Designing a nanobody against a CheY-like receiver domain

The target is a CheY-like receiver domain-containing protein from Acidobacteriaceae, possibly one domain of it: MRPKKVILCVNNNEQELSVLRFMLMTNGYRVLSASNGHEAIAIFANAPQVDLVLADTTMPGMNGVQFAERLKRVRYHAPTILLGDAQAMNGDIHVADAVLARKNCSSQELLERIKVMSARKRGPRKGAMRMPPMEQLAAAS

The starting binder is a 113-residue nanobody (VHH): DVQLQASGGGSVQAGGSLRLSCVASQNISDIYLMGWYRQVPGSQRERVALILFGNIDYAGSVEGRFTISRDNAKNSIYLQMNNLKPEDSAVYYCRAEGPRLYWGQGTQVTVSS

Here is the predicted structure of the unmutated complex.
Amino acid sequence: MRPKKVILCVNNNEQELSVLRFMLMTNGYRVLSASNGHEAIAIFANAPQVDLVLADTTMPGMNGVQFAERLKRVRYHAPTILLGDAQAMNGDIHVADAVLARKNCSSQELLERIKVMSARKRGPRKGAMRMPPMEQLAAAS
Amino acid sequence: DVQLQASGGGSVQAGGSLRLSCVASQNISDIYLMGWYRQVPGSQRERVALILFGNIDYAGSVEGRFTISRDNAKNSIYLQMNNLKPEDSAVYYCRAEGPRLYWGQGTQVTVSS
Repeated sequence: MRPKKVILCVNNNEQELSVLRFMLMTNGYRVLSASNGHEAIAIFANAPQVDLVLADTTMPGMNGVQFAERLKRVRYHAPTILLGDAQAMNGDIHVADAVLARKNCSSQELLERIKVMSARKRGPRKGAMRMPPMEQLAAAS
Repeated sequence: DVQLQASGGGSVQAGGSLRLSCVASQNISDIYLMGWYRQVPGSQRERVALILFGNIDYAGSVEGRFTISRDNAKNSIYLQMNNLKPEDSAVYYCRAEGPRLYWGQGTQVTVSS
């Protein structure tokens, strides 16, 4: 049995966050929740694993693009989806791995994107020589 | 379902100490994030201290003065607050996250100069 993927949801709207949590939990994910970018960075830095970050673009104090840039500087990279209004996106949106318009994205489409992006395997287990057997990723649980 | 009961707030002079407690109504073994947040009127609720998968994180403004701890036998977490400052005055909330997200009711901390 495979360990559950961990999704970090960053959203300052409590009702929206609750809906996203429910959707993800019922689809087999473990969820970590943050209401702003600074909190999300603290959680991301201290969690043993985050397989994907789902962040709202309109966070107070730190917008989604700024947040995605900060995440790239943390210890490891996790695929990042920005959810919001694509027309209101400012700055360099290529820092995120995907940008989805809230009004044009069904929950099924979001779940499929999350499934694909969070399924990424660690690169070293494909490497030849440098492959540490401890990628005993099978041993990680 | 889990209910969180926070207590231990009160009034204290600057430089003083308080200890907040948060008791869960049920076993919290499948909770992977627990912590304390605080809020002053008109501001967003801010992180104070977290226990996350056994790792501990403090907001910079409280590091060195506050200590978070957990007692699994009592289904509780605590926040020991030392060397309190007027800017620590707020309503303090405890939070737990696992399969569900839970918040306790707040407990008021007032630090007078």

Residues are numbered sequentially along each chain, not by an antibody scheme. Every structure and every change in binding described here is computed rather than measured.

The site on the target comprises a strand (R30 to S33), helical residues including R21, M25, E39, A42, I43 and N46, and loop residues including A47 and P48. The binder's CDR1 loop lies against the strand, CDR2 covers target I43 to P48, and CDR3 reaches target R21, S33 and E39. From the binder's framework, Y37 meets target E39 and R47 meets target A42.

Each candidate carries one substitution in the template, meaning the best binder so far, which at first is the starting sequence.

1. R95T replaces a CDR3 arginine that forms a salt bridge with target E39 and a hydrogen bond to the backbone of target S33. One would expect this candidate to bind much more weakly than the template. It cannot be placed reliably on the target, so its contacts are unknown. Threonine is short and uncharged, and probably cannot span the strand and helix as arginine does.

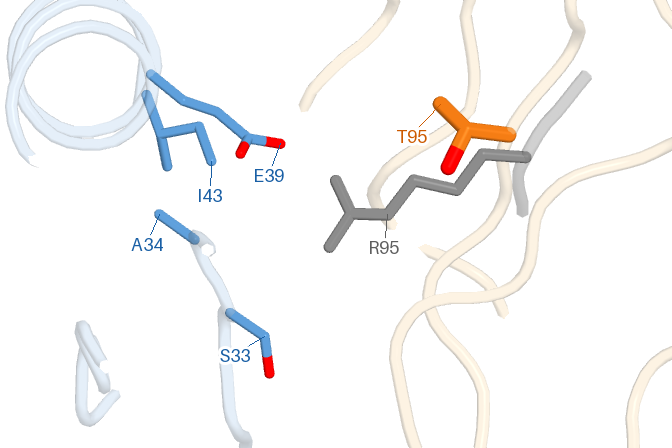
R95T is shown with the old side chain in gray, the new one in orange, and target S33, A34, E39 and I43 in blue. Each close-up shows one of several predicted models, with close polar atoms joined by dashes; the text follows the consensus of the predictions, so the two can differ.

2. I56T changes a CDR2 isoleucine that only grazes target N46. Once it is in the sequence, predicted affinity is far lower. No dependable complex emerges, and so slight a contact does not explain the loss. The isoleucine may help hold CDR2 in shape.

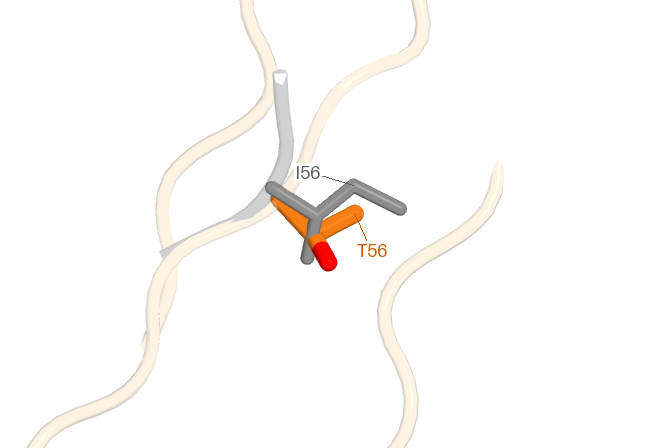
The I56T variant is laid onto the template's pose, with no target residue close enough to draw.

3. R95D puts an acid in place of the arginine that links target E39 and the S33 backbone. The prediction is a much worse binder, with no well-defined position on the target. Aspartate cannot keep the salt bridge, and its negative charge may also repel target E39.

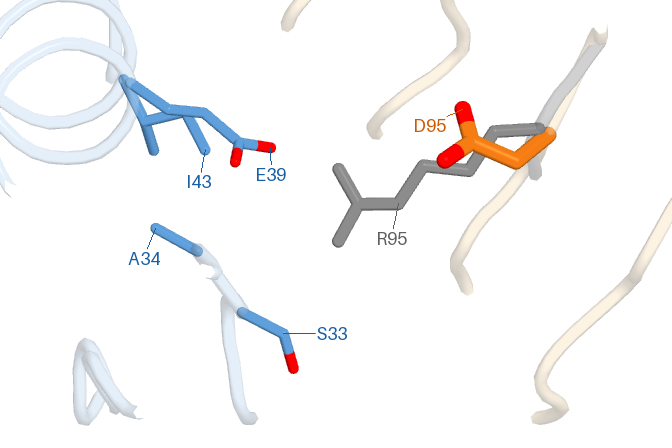
The R95D variant is laid onto the template's pose beside target S33, A34, E39 and I43.

4. D57W exchanges a CDR2 aspartate, hydrogen-bonded to target N46, for tryptophan. If the binder undergoes this substitution, its complex is expected to form far less readily. The bound arrangement becomes uncertain. A large indole ring is plausibly hard to accommodate where a small polar group sat.

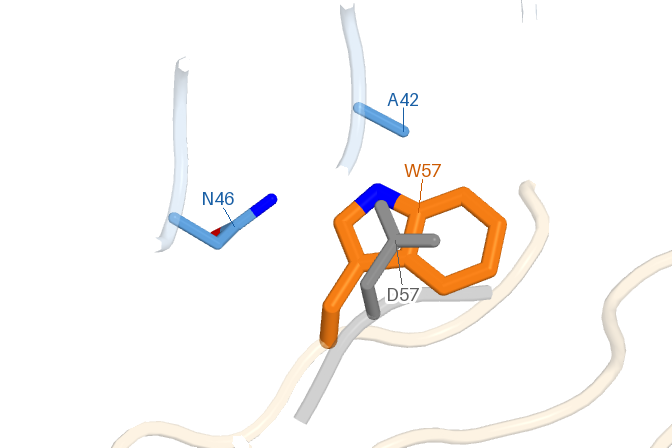
D57W is shown with target A42 and N46.

5. The change is L52F, at a CDR2 leucine resting against target I43, N46 and A47. The modelled hold on the target is much looser, and the new contacts cannot be assigned with confidence. Both side chains are hydrophobic, so the likely difficulty is fitting a larger, rigid ring against the end of the helix.

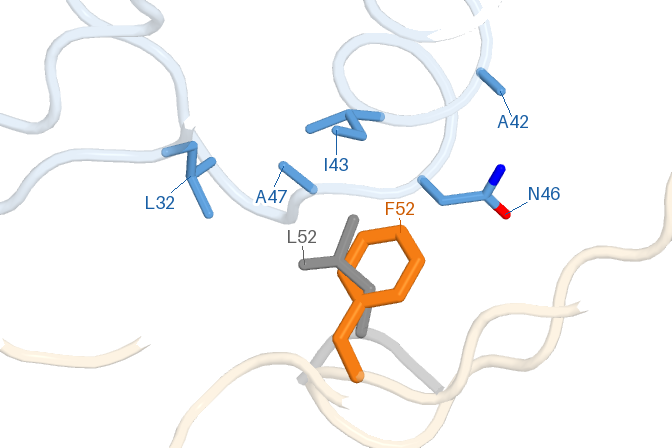
The L52F variant is laid onto the template's pose among target L32, A42, I43, N46 and A47.

6. L50E introduces a charge at a CDR2 leucine that lightly brushes target I43. One would expect much weaker binding than with the template. The candidate has no trustworthy docked structure. Glutamate would sit near hydrophobic I43 and acidic E39 of the target, and probably suits neither neighbour.

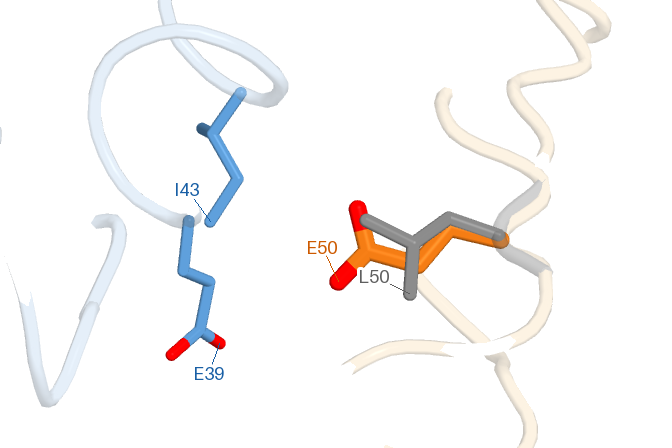
The L50E variant is laid onto the template's pose near target E39 and I43.

7. L101P replaces a CDR3 leucine that lies against target R21. With proline in the sequence, computed affinity is far lower, and the binder's placement is unresolved. Leucine can cover the hydrocarbon stretch of an arginine side chain. Proline offers less reach and may also distort the CDR3 backbone.

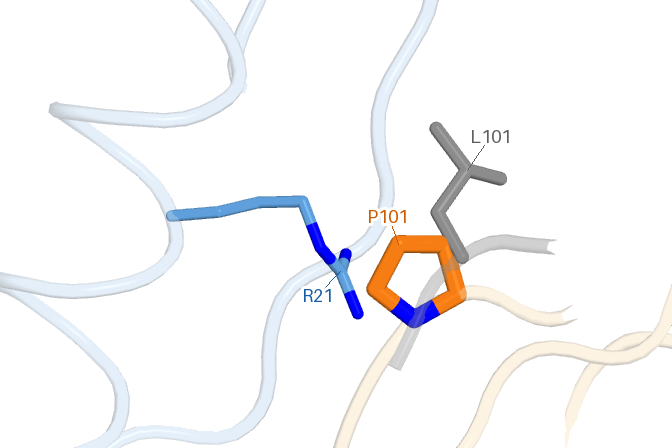
L101P is shown with target R21.

8. I56Q puts glutamine at the CDR2 position that skims target N46. The prediction is a worse binder. Glutamine makes no lasting contact with the target, so the interface offers little explanation. The penalty is milder than with threonine, but both results suggest that the binder benefits internally from a hydrophobic residue here.

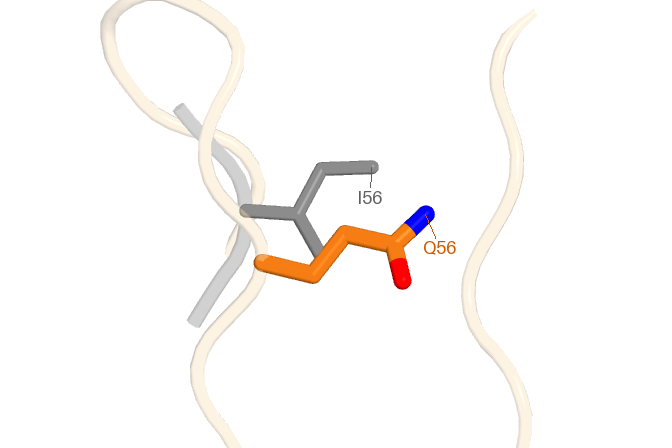
I56Q is shown with no target residue near enough to draw.

9. P99D replaces a CDR3 proline whose backbone accepts a hydrogen bond from target R21. With this substitution, the complex is predicted to form more readily, and the candidate becomes the template. D99 keeps the same backbone bond, while contacts change elsewhere. Binder Y32 moves its hydrogen bond from the backbone of target V31 to that of S33 and leaves target R30. Binder L52 gains contact with target A42, binder F53 gains target N46, and binder N55 loses its bond to the N46 backbone. Removing the proline ring may let CDR3 relax and the binder settle differently.

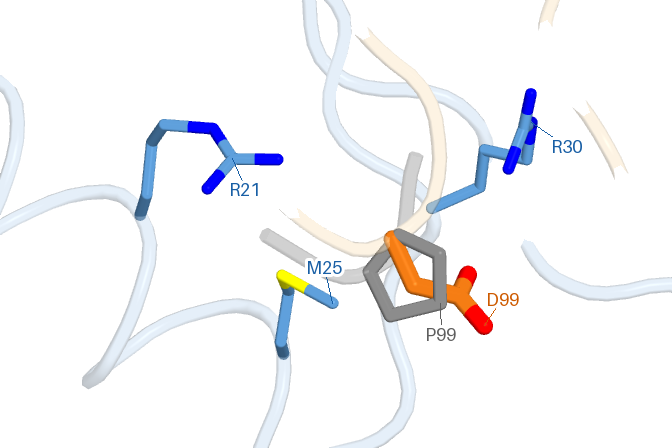
P99D is shown with target R21, M25 and R30.

10. The change is R95L, at the arginine that still pairs with target E39 in the new template. The expected hold on the target is much looser, and no reliable binding geometry is found. Leucine supplies hydrocarbon bulk without charge or side-chain hydrogen bonds, which suggests that arginine's charged tip is what matters.

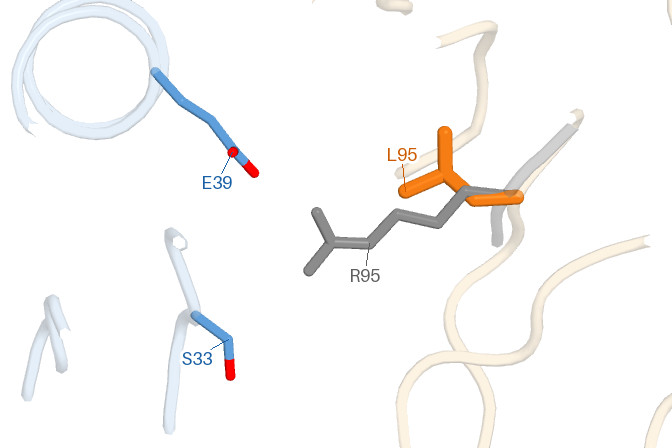
The R95L variant is laid onto the template's pose beside target S33 and E39.

11. L52V shortens the CDR2 leucine that now contacts target A42, I43 and N46. One would expect this candidate to bind more tightly, and it becomes the template, carrying P99D with it. The binder shifts, and V52 sits against target N46 and A47. Binder Y32 returns its hydrogen bond from the target S33 backbone to that of V31 and gains packing against R30 and V31. Target N46 loses its contact with binder F53 and a side-chain hydrogen bond with binder N55. Read alongside L52F, this suggests that a smaller hydrophobic residue lets the surfaces fit better.

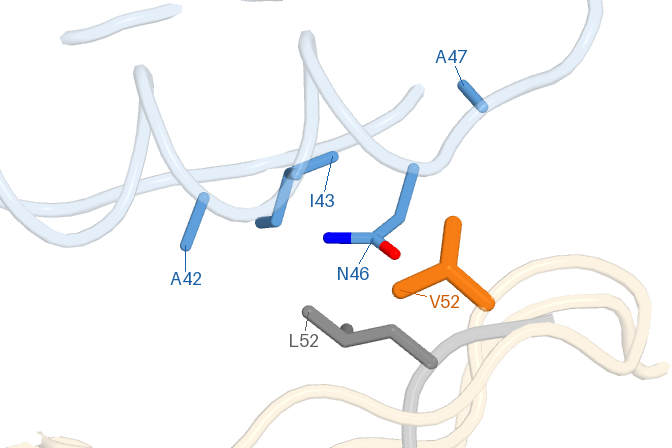
L52V is shown with target A42, I43, N46 and A47.

12. E97Q neutralizes a CDR3 glutamate that forms a salt bridge with target R21, touches target L32, and hydrogen-bonds to the backbone and side chain of target S33. Once glutamine is in place, predicted affinity is far lower. Q97 still touches target S33 and bonds to its backbone, but the other interactions disappear. Binder D99 also loses its bond to target R21, binder R95 its bond to target S33, and binder L33 its contact with target L32. Because glutamine has nearly the same shape, the negative charge probably anchors this whole network.

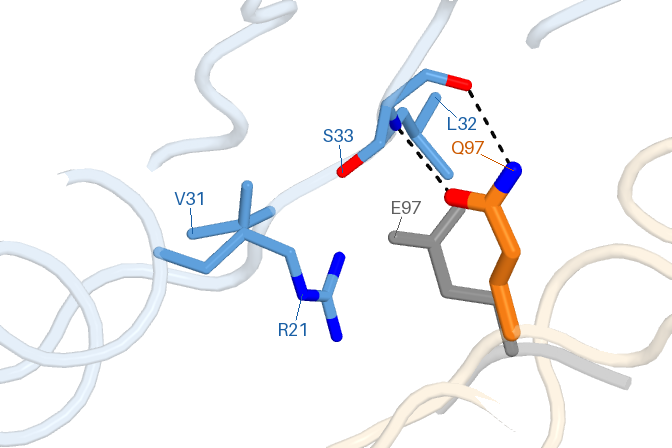
E97Q is shown with target R21, V31, L32 and S33.

13. R95H substitutes histidine for the arginine, which in this template engages both target E39 and the S33 backbone. The computed result is a worse binder. H95 has no persistent partner on the target, and binder D99 loses contact with target M25. Histidine is shorter and mostly neutral, so it likely lacks the reach and charge that the other replacements also lack.

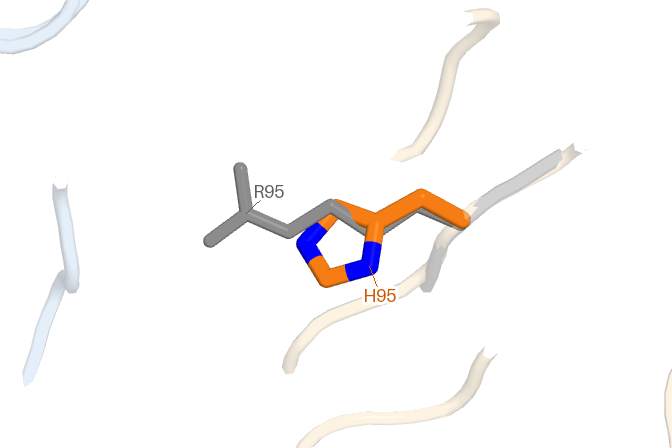
R95H is shown with the old binder laid onto the new pose and no target residue close enough to draw.

14. D99T replaces the aspartate that touches target M25 and bonds through its backbone to target R21. If the binder undergoes this change, the complex is expected to form about as readily, and the template keeps D99. Threonine retains the M25 contact but not the hydrogen bond. Neither that bond nor the charge seems essential, consistent with the earlier gain coming from the removal of proline.

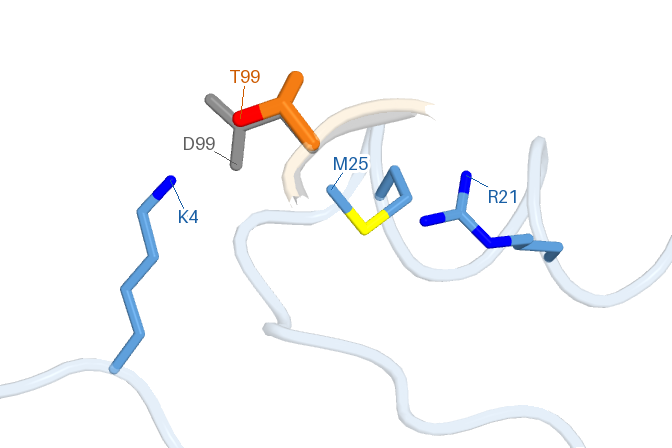
D99T is shown with target K4, R21 and M25.

15. The change is R100E, a charge reversal at a CDR3 residue in marginal contact with target R21. The modelled hold is neither appreciably tighter nor looser, so R100 stays. Glutamate remains just as peripheral. An opposite charge near target R21 apparently adds little unless it is positioned to pair with it.

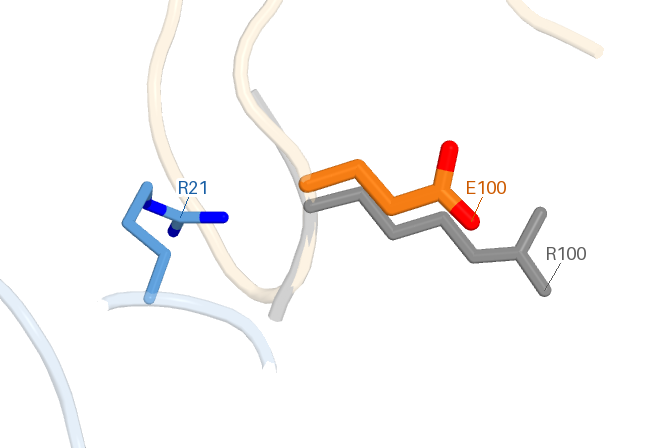
R100E is shown with target R21.

16. N55I replaces a CDR2 asparagine that nestles against target N46 and hydrogen-bonds to its backbone. One would expect far weaker binding than with the template. Where the candidate sits is uncertain. Isoleucine's side chain cannot make that bond, and its branched shape may also fit poorly in this part of the loop.

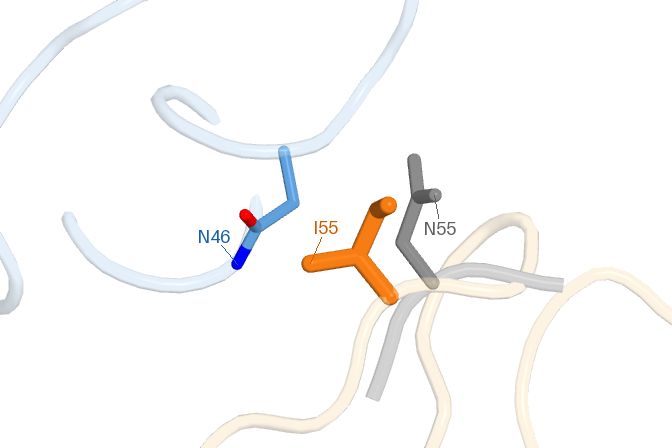
N55I is shown with target N46.

17. F53L removes a CDR2 aromatic ring that contacts target R30, L32, A47 and P48. With leucine there, computed affinity is much lower. Only the contact with target P48 survives. The broad ring probably bridges the target's strand and loop across a gap that leucine cannot fill.

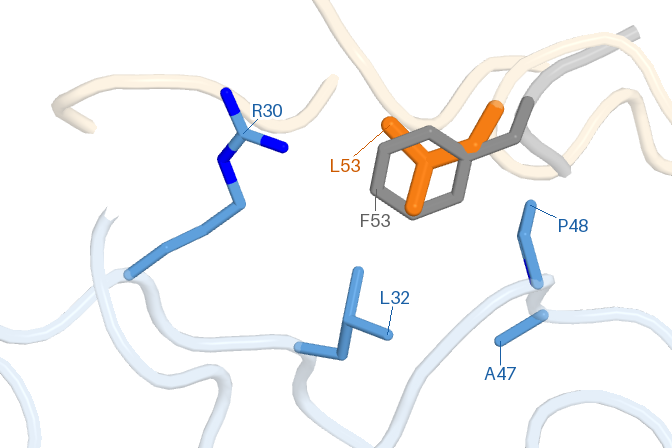
F53L is shown with target R30, L32, A47 and P48.

18. D57N neutralizes the CDR2 aspartate, which in this template only brushes target A42 and N46. The prediction is essentially no change in binding, and D57 stays. Asparagine keeps those light contacts and also grazes target M134. Taken with D57W, this suggests that size matters more than charge here.

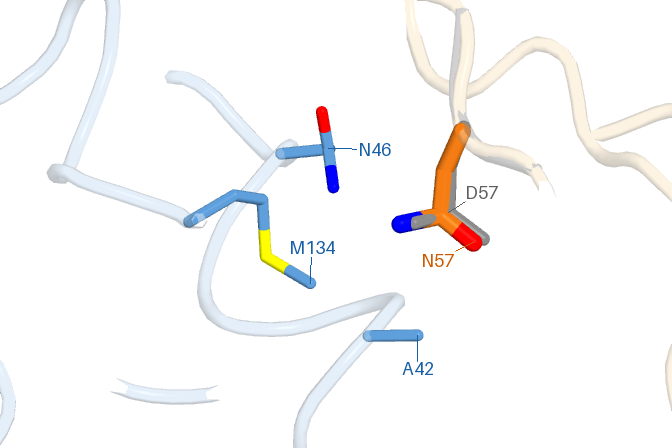
D57N is shown with the old binder laid onto the new pose, near target A42, N46 and M134.

The best design carries L52V and P99D, and is predicted to bind far better than the starting nanobody, with a confidently modelled interface: DVQLQASGGGSVQAGGSLRLSCVASQNISDIYLMGWYRQVPGSQRERVALIVFGNIDYAGSVEGRFTISRDNAKNSIYLQMNNLKPEDSAVYYCRAEGDRLYWGQGTQVTVSS

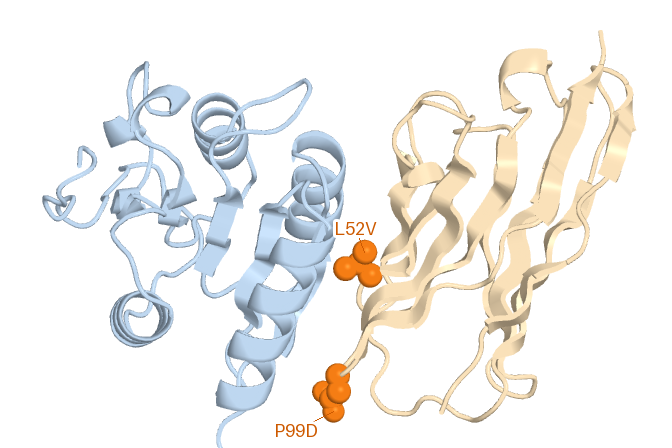
The whole final complex is shown with the target in pale blue, the binder in pale orange, and the substituted side chains V52 and D99 as orange spheres.

The predictions favor a binder with precisely placed charges in CDR3. Position 95 calls for arginine's length and positive charge to reach target E39 and the S33 backbone, and position 97 for a glutamate that joins target R21 to S33. Nearby, leucine is preferred to proline at 101, and position 99 accepts aspartate or threonine, with proline best avoided. Position 100 tolerates either charge.

In CDR2, the predictions favor a close fit of shapes: compact valine at 52 against target N46 and A47, an aromatic ring at 53 spanning target L32 and P48, and asparagine at 55 to bond with the target N46 backbone. They disfavor large rings at 52 and 57, an acid at 50, and polar replacements at 56, even where direct contact is slight. Binder Y32, L33, Y37 and R47 complete the modelled interface, but no candidate changes them, so their preferences remain untested.